# Reshaping a minibinder against an Actinoplanes PIN domain

The surface this binder covers runs from the target's N-terminal segment, across neighbouring strands and loops, to the end of a helix. It mixes hydrophobic side chains with exposed backbone and a few charges. The target is a PIN domain-containing protein from Actinoplanes, and the binder is a 64-residue miniprotein that meets it with two helices.

Target sequence: MIQVRPHILDASALVELFSGHPRLMRLLDDADAGDRFVIVPTLAIAEAQAVLNARQSHWDRILGVRSLLTIDLSPHVAVEIGRLAAPRLARHPVRPPLAGPLMTAQVLHEAQMLNGVIVTRVPEPYDGHDVAVQTI

Starting binder: MESEKEREFREHMEKLANYVMEQGIYGNRKLVEKFIDWLERVAVETENQKELKEKLIAKIRKLM

The predicted pose of the binder on its target:
């Protein structure tokens, strides 16, 4: 087990964080102390905000946590994310809330590239992939 | 020479550093800054791990 694995929050985890979920609040405290590296993919922010309609000041406070980082979506990675999402988009025209195919594809991609642990309430989109998932 | 635990640490840290440097090349300077800050705090158990950590920090700082 690699003790330096980043934790990667998807949109469902972000919504729970805004709701005060105790384990996510502790994860943020650990990140603020510099004890853990936390990743928040940009599409996870976008999908969570579509549900939360939160004030920018609240986002600024959370995203300003010391070892909590956002990952931008480069054009090359965006093409790969589209490729990863295509089977779900083709097979599931109605999708579960907070489990959008493009958002979950970015989360999956970053977890694979960074050897990270996906933190989610909705683990089904990640089934069958060689990634670590922590269900909250 | 290099143990299995040291190899796993090295491969993981190189993977992280390479991705972070790529993000920096595409303009995500804030991620690079936060990663270096975190990396400086990473506890290491062996001299090989210490040398790797120092090498990676130096390499990433050249991008800044």
């Amino acid at each position: 087990m690699i003790q330096v694995r980043p934790h990667i929050l998807d949109a469902s985890a972000l919504v729970e964080l805004f709701s005060g979920h105790p384990r996510l609040m502790r994860l943020l405290d650990d990140a603020d102390a510099g004890d853990r590296f936390v990743i928040v993919p940009t599409l996870a922010i976008a999908e969570a905000q579509a549900v939360l309609n939160a004030r920018q000041s609240h986002w600024d406070r959370i995203l300003g946590v010391r070892s909590l980082l956002t990952i931008d979506l480069s054009p090359h990675v965006a093409v790969e994310i589209g490729r990863l999402a295509a089977p779900r988009l083709a097979r599931h025209p109605v999708r579960p809330p907070l489990a959008g195919p493009l958002m979950t594809a970015q989360v999956l991609h970053e977890a694979q590239m960074l050897n990270g642990v996906i933190v989610t309430r909705v683990p089904e989109p990640y089934d069958g992939h060689d990634v670590a998932v922590q269900t909250i | 020479m290099e143990s299995e635990k040291e190899r796993e640490f090295r491969e993981h840290m190189e993977k992280l550093a390479n991705y972070v440097m790529e993000q920096g090349i595409y303009g995500n300077r804030k991620l690079v800054e936060k990663f270096i800050d975190w990396l400086e705090r990473v506890a290491v158990e062996t001299e090989n791990q210490k040398e790797l950590k120092e090498k990676l920090i130096a390499k990433i700082r050249k991008l800044m």

Every structure here is computed, and every binding outcome is inferred from those structures without any measurement. Each mutant is built on, and compared with, the best design so far, called the template. Residues belong to the binder unless marked as the target's.

## 1. Positions 35 and 37

Would leucine in place of both Phe35 and Asp37 likely compromise the binder's hold?

Result: Yes, the predicted hold weakens. On the second helix, Phe35 rests against target Phe37, and Asp37 forms a salt bridge with target Arg66. Leu35 touches target Leu69 instead, while uncharged Leu37 finds no lasting partner. The first helix also loses contacts, including those of Leu16, and gains elsewhere apparently fail to compensate. The starting design remains the template.

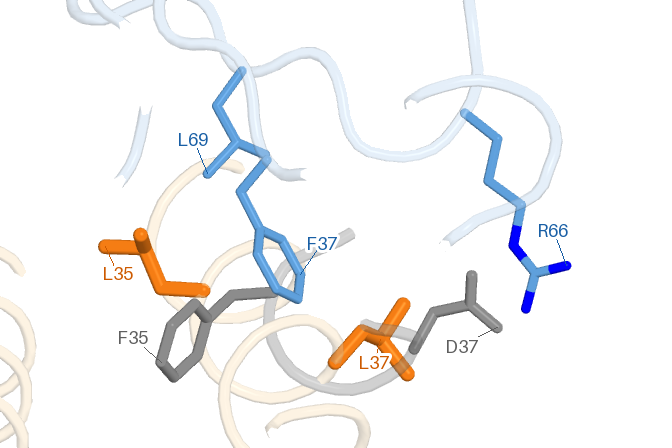
Leucines at 35 and 37 near target Phe37, Arg66 and Leu69, with old side chains gray, new ones orange and target residues blue. The close-ups each come from a single predicted structure, whose polar contacts are dashed; some don't hold up in repeat predictions, and the text doesn't count them.

## 2. Positions 13 and 31

Can I order lysine in place of Met13 and tryptophan in place of Leu31 without worrying about losing binding?

Result: No, predicted binding drops sharply, and no reliable complex emerges. In the template, Met13 on the first helix touches target Val4, and Leu31 on the second lies against target Leu69 and Ile71. A charge at one hydrophobic contact or a bulky ring at the other could be responsible.

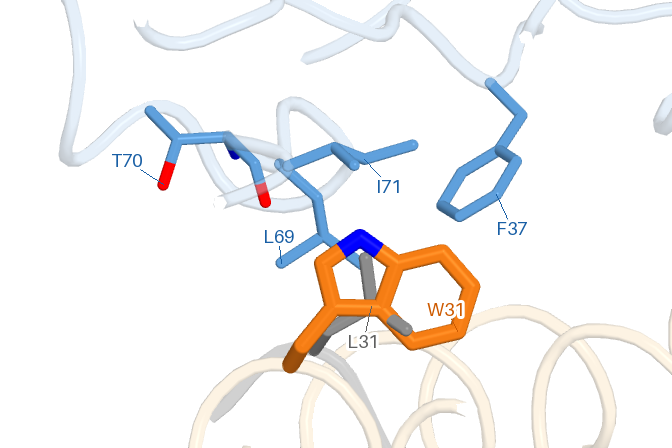
Tryptophan in place of Leu31, with target Phe37, Leu69, Thr70 and Ile71.

## 3. Positions 13, 31 and 38

Does tyrosine in place of Met13, with valine in place of Leu31 and lysine in place of Trp38, favour or disfavour binding?

Result: It strongly disfavours predicted binding, leaving the binder's placement uncertain. The template's Trp38 spans target Val4, Phe37 and Ser67 from the second helix, and a slender, charged lysine is a poor imitation of that broad ring. The larger Tyr13 and shorter Val31 may contribute too.

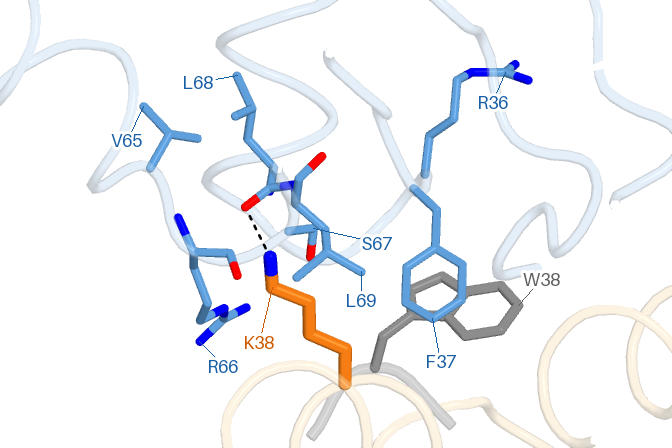
Lysine in place of Trp38, with target Phe37, Arg66 and Ser67.

## 4. Positions 12 and 28

Should the mutant with lysine in place of both His12 and Asn28 be considered a downgrade?

Result: Yes, a large predicted downgrade, with no dependable binding geometry. His12, on the first helix, hydrogen-bonds to target Asn115 and the backbone of target Val4, and touches target Arg5, which might repel a lysine. Asn28 sits in the loop between the helices, against target Asp72. Whatever attraction Lys28 offers there does not rescue the pair.

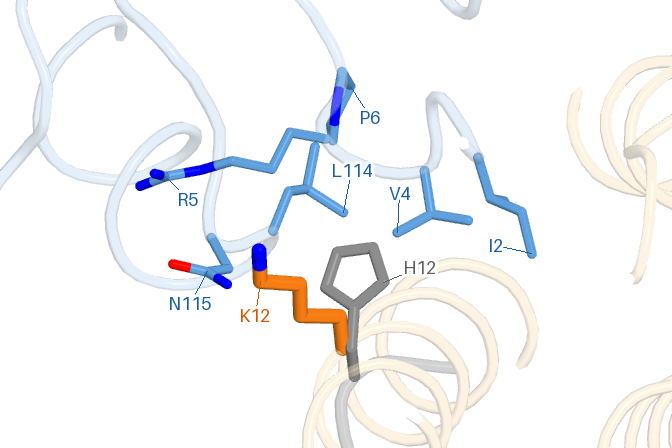
Lysine in place of His12, with target Val4, Arg5 and Asn115.

## 5. Positions 16, 31 and 45

Would phenylalanine in place of Leu16, tyrosine in place of Leu31 and arginine in place of Glu45 likely loosen the hold?

Result: Yes, the modelled hold loosens. On the first helix, Phe16 keeps leucine's contacts with target Pro6 and Leu114 and adds target Phe37. Tyr31 retains target Leu69 and Ile71, and loop position 45 has no stable contact either way. Tyr19, however, loses target Ile71. The rings may crowd the interface, though the contacts offer no clear explanation.

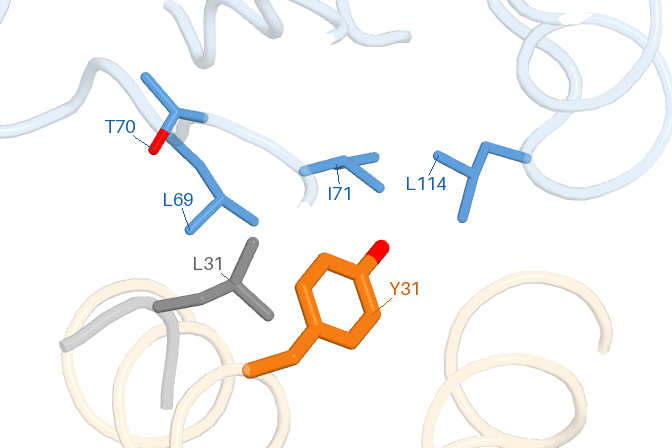
Tyrosine in place of Leu31, with target Leu69, Ile71 and Leu114.

## 6. Positions 38 and 41

Can I order tyrosine in place of Trp38 and glutamate in place of Arg41 and expect to keep binding?

Result: No, expected binding falls steeply, and the complex cannot be modelled with confidence. Arg41, on the second helix, lies against target Arg66 despite their like charges, so glutamate looks attractive on paper. Either arginine supplies something beyond charge, or tyrosine cannot cover the surface that Trp38 does, or both.

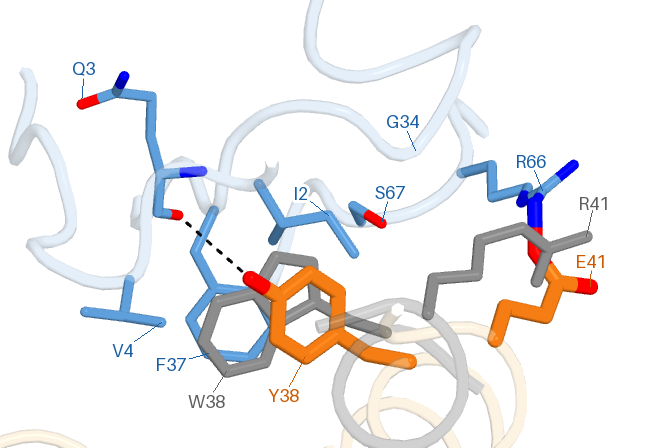
Tyr38 and Glu41 replacing tryptophan and arginine, with target Val4, Phe37, Arg66 and Ser67.

## 7. Positions 16, 37 and 45

Is binding favoured or disfavoured by aspartate in place of Leu16, glutamate in place of Asp37 and histidine in place of Glu45?

Result: It is heavily disfavoured in the prediction, which yields no convincing arrangement. Aspartate would put a charge where Leu16 meets hydrophobic target Pro6 and Leu114, a plausible cost. The longer Glu37 could also upset the salt bridge to target Arg66.

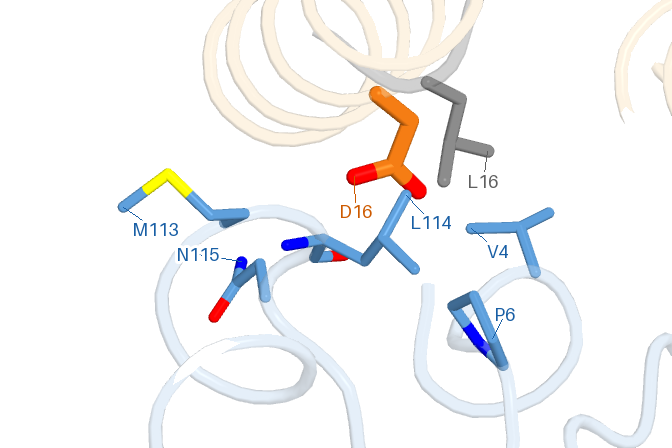
Aspartate in place of Leu16, with target Val4, Pro6 and Leu114.

## 8. Positions 23 and 41

Is the mutant with asparagine in place of Gln23 and lysine in place of Arg41 a step down from the template?

Result: Yes, a big predicted step down, with no trustworthy docking. Gln23, on the first helix, only grazes target Ile71 and Asp72. Lysine keeps the charge of Arg41 but lacks its flat guanidinium group, which may suit the contact with target Arg66. Even chemically conservative replacements can be costly together.

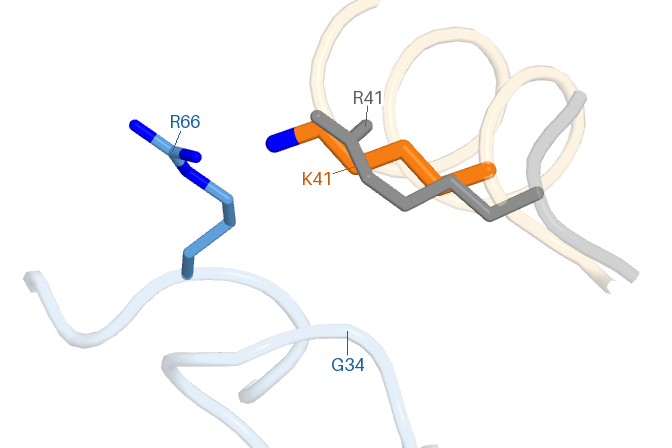
Lysine in place of Arg41, with target Gly34 and Arg66.

## 9. Positions 9 and 28

Would tyrosine in place of Phe9 and glutamine in place of Asn28 likely compromise the hold?

Result: Unlikely; the predicted hold tightens greatly. Phe9, on the first helix, has no consistent target contact, whereas Tyr9 settles against target Val4. Gln28 still touches target Asp72 and adds a hydrogen bond to its backbone, plausibly thanks to one extra carbon of reach. Tyr19 loses target Ile71, yet the pair wins overall. Both replacements carry forward into the new template.

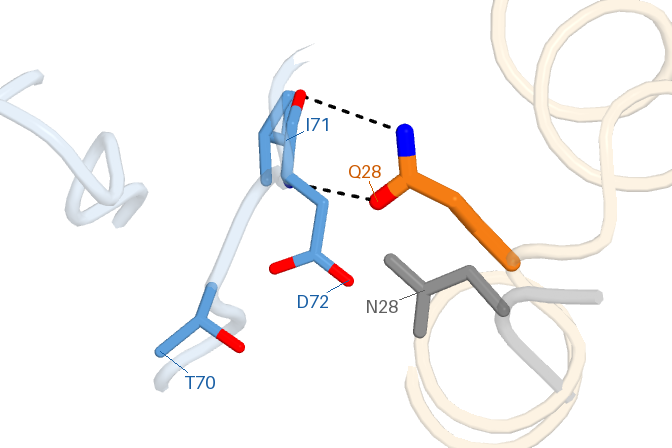
Glutamine in place of Asn28, with target Thr70, Ile71 and Asp72.

## 10. Positions 22, 34 and 41

Can I order glutamine in place of Glu22, arginine in place of Lys34 and serine in place of Arg41 without risking binding?

Result: No, computed binding drops severely, and the binder finds no convincing position. From the second helix, Lys34 hydrogen-bonds to the backbone of target Leu63, Val65 and Leu68, a cluster that may suit its compact tip. Serine probably cannot reproduce Arg41's contact with target Arg66 or its hydrogen bond to target Ser67 in this template. Glu22 merely brushes target His76.

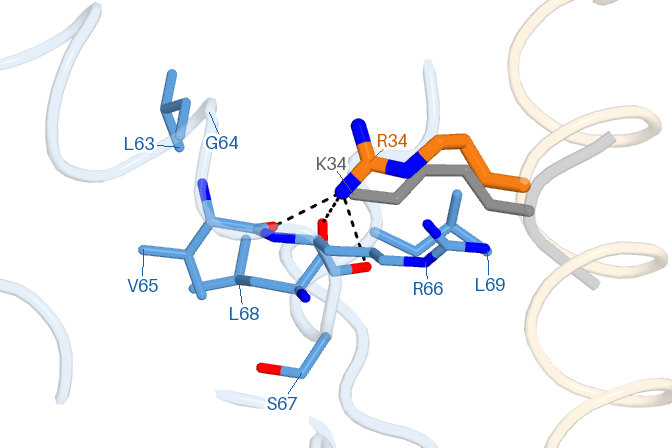
Arginine in place of Lys34, with target Leu63, Val65 and Leu68.

## 11. Positions 8 and 9

Does tyrosine in place of Glu8, with arginine in place of Tyr9, help or hinder binding?

Result: It greatly hinders predicted binding, and no credible complex forms. Glu8, on the first helix, hardly reaches target Met1. Arg9 exchanges the ring lying on target Val4 for a flexible, charged chain, which may suit that hydrophobic partner poorly, although Tyr8 cannot be cleared of blame.

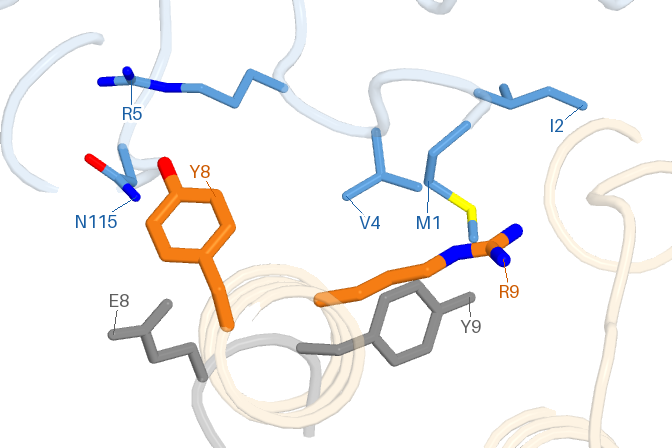
Arg9 and Tyr8 replacing tyrosine and glutamate, with target Met1, Val4 and Arg5.

## 12. Positions 9, 16 and 42

Should phenylalanine in place of Tyr9, arginine in place of Leu16 and asparagine in place of Val42 count as a downgrade?

Result: Yes, a major predicted downgrade, with the binding mode unresolved. Phe9 restores a residue that earlier lacked a lasting contact, and Val42, in a loop, only skims target Val4. Arg16 brings charge toward target Pro6 and Leu114. Together with the aspartate mutant, this suggests that neither sign of charge suits that spot.

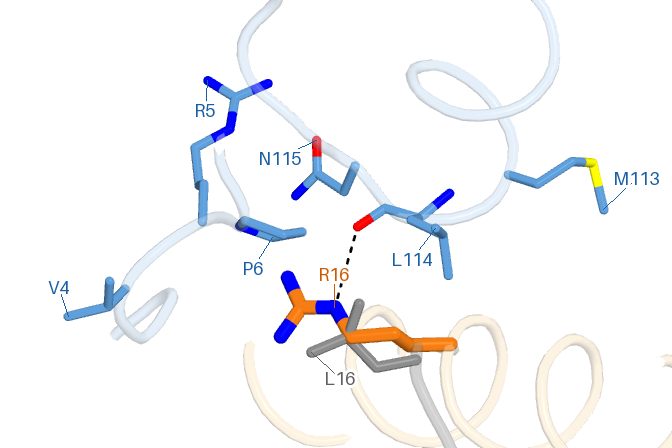
Arginine in place of Leu16, with target Arg5, Pro6 and Leu114.

## 13. Positions 12 and 28

Would aspartate in place of His12 and asparagine in place of Gln28 likely weaken the hold?

Result: Yes, the predicted hold weakens greatly. Asp12 still touches target Val4 and hydrogen-bonds to target Asn115, but loses the Val4 backbone bond and the contacts with target Met1 and Arg5. Asn28 bonds to the backbone of target Thr70 instead of Asp72. Despite some gains elsewhere, Leu31 loses target Ile71 and Trp38 loses target Val4, suggesting that the shorter side chains let the binder shift.

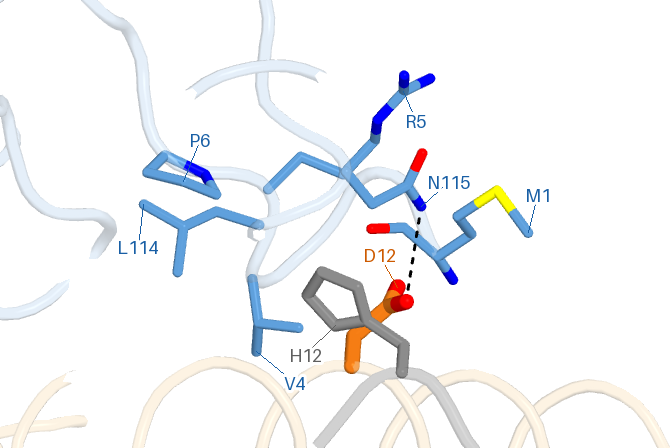
Aspartate in place of His12, with target Met1, Val4, Arg5 and Asn115.

## 14. Positions 9, 19 and 34

Can I order leucine in place of Tyr9 and valine in place of both Tyr19 and Lys34 without sacrificing binding?

Result: No, predicted binding falls drastically, with no well-defined complex. In this template, Tyr19 on the first helix covers target Met113 and Leu114 and hydrogen-bonds to target Glu110. Valine's short side chain can make neither that bond nor Lys34's backbone bonds, and Leu9 removes the ring at target Val4. Any of these losses could matter.

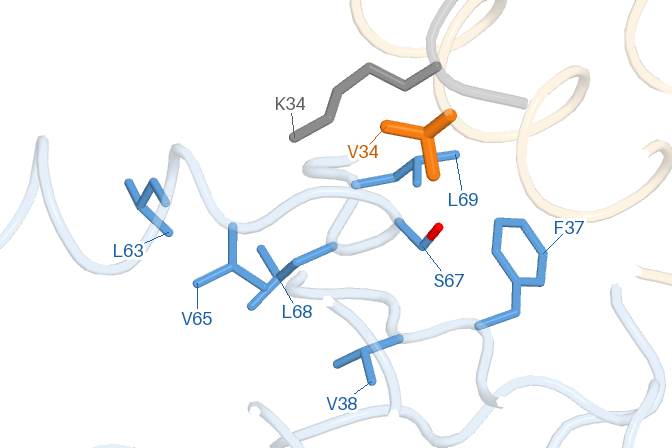
Valine in place of Lys34, laid onto the earlier design's pose, with target Leu63, Val65 and Leu68.

## 15. Positions 8 and 31

Does isoleucine in place of Glu8, with methionine in place of Leu31, favour or disfavour binding?

Result: It markedly disfavours modelled binding. Ile8 finds no stable partner. Met31 gives up target Leu69 and Ile71 and only grazes target Thr70, so hydrophobicity alone seems insufficient here. Farther away, His12 loses its bond to the backbone of target Val4, and Trp38 loses contact with that same residue.

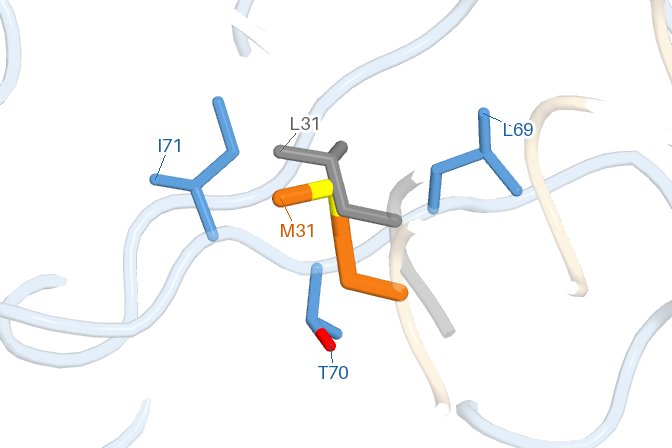
Methionine in place of Leu31, with target Leu69, Thr70 and Ile71.

## 16. Positions 12, 13 and 16

Is the mutant with glutamine in place of His12, leucine in place of Met13 and valine in place of Leu16 a downgrade?

Result: No, a predicted upgrade. Gln12 keeps the hydrogen bond to target Asn115 and trades the backbone bond to target Val4 for one to target Leu114. Leu13 still touches target Val4, while Val16 keeps target Leu114 and exchanges target Pro6 for Phe37. Lys15 loses its backbone bond to target Gln112 but gains contact with target Leu114 and Asn115, and Trp38 gains a bond to the backbone of target Gly34. The helix may seat better, though no single replacement can claim the credit. All three join the template.

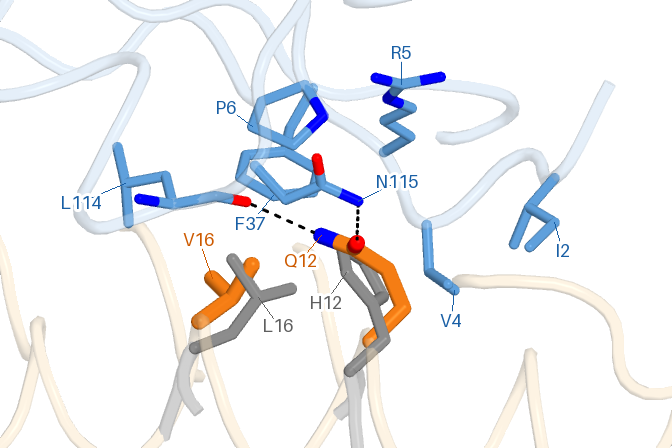
Gln12 and Val16 replacing histidine and leucine, with target Val4, Phe37, Leu114 and Asn115.

## 17. Positions 8, 19 and 37

Would isoleucine in place of Glu8, phenylalanine in place of Tyr19 and glutamate in place of Asp37 likely compromise the hold?

Result: Yes, the computed hold suffers badly. Position 8 has no regular partner before or after. Phe19 keeps target Met113 and Leu114 and adds target Ile71. Glu37 loses the salt bridge to target Arg66 despite carrying the same charge, the most visible loss and a hint that length matters here.

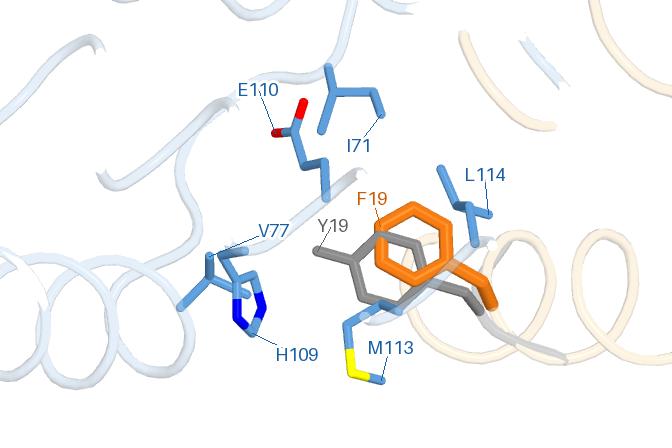
Phenylalanine in place of Tyr19, with target Ile71, Met113 and Leu114.

## 18. Positions 31 and 34

Can I order phenylalanine in place of Leu31 and arginine in place of Lys34 without worrying about binding?

Result: No, predicted binding drops a long way. Phe31 retains target Leu69 and Ile71. Arg34 still bonds to the backbone of target Val65 and Leu68, but swaps target Leu63 for Arg66, and Lys15 loses target Met113. The larger side chains may fit less snugly, but these modest changes do not account for so large a drop.

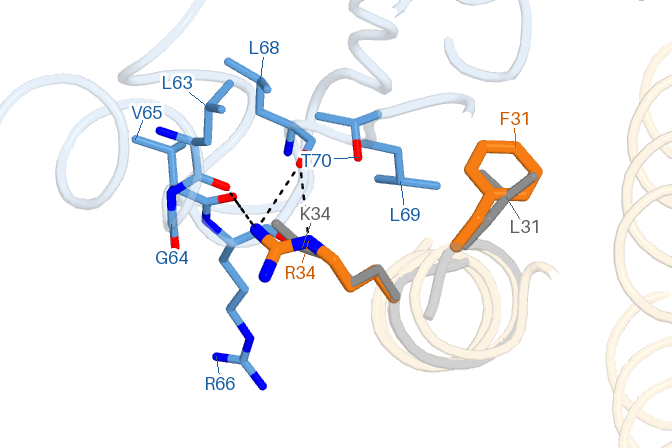
Arg34 and Phe31 replacing lysine and leucine, with target Leu63, Val65, Arg66 and Leu69.

## The best design and what this target wants

Mutant 16 is the best overall, with a confidently modelled interface and far better predicted binding than the start. Its replacements are Tyr9, Gln12, Leu13, Val16 and Gln28.

Final binder: MESEKEREYREQLEKVANYVMEQGIYGQRKLVEKFIDWLERVAVETENQKELKEKLIAKIRKLM

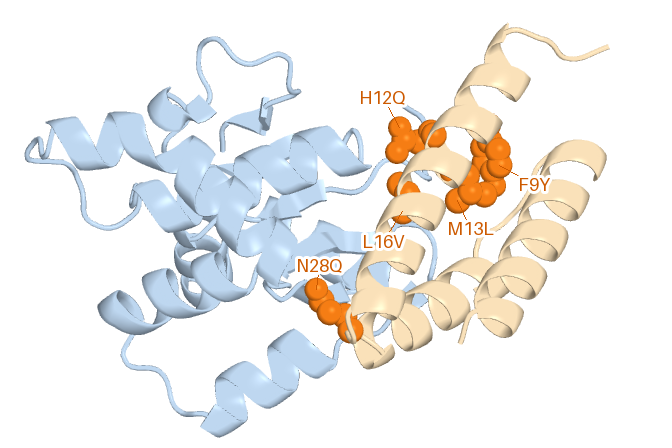
The final complex, with the target pale blue, the binder pale orange and side chains that differ from the start as orange spheres.

Since replacements always come in groups, preferences at single positions are inferences. On the first helix, the predictions favour tyrosine at 9 and leucine at 13 against target Val4, a small hydrophobic residue at 16 against target Phe37 and Leu114, and tyrosine at 19 over target Met113 and Leu114. They favour neutral glutamines for hydrogen bonding, at 12 to target Leu114 and Asn115 and at 28 to target Asp72.

On the second helix, they favour the starting residues. Leu31 and Phe35 cover target Leu69, Ile71 and Phe37 between them, Lys34 bonds to exposed target backbone, and Asp37 pairs with target Arg66. Trp38 spreads from target Val4 to Ser67, and Arg41 bonds to target Ser67 and the backbone of target Asp32 and Ala33.

The predictions argue against charges at 9, 12, 13 or 16, aromatic rings at 16 or 31, and smaller side chains at 38. They also discourage seemingly mild swaps at 31, 34, 37 and 41, where exact length and shape appear to matter as much as chemical class.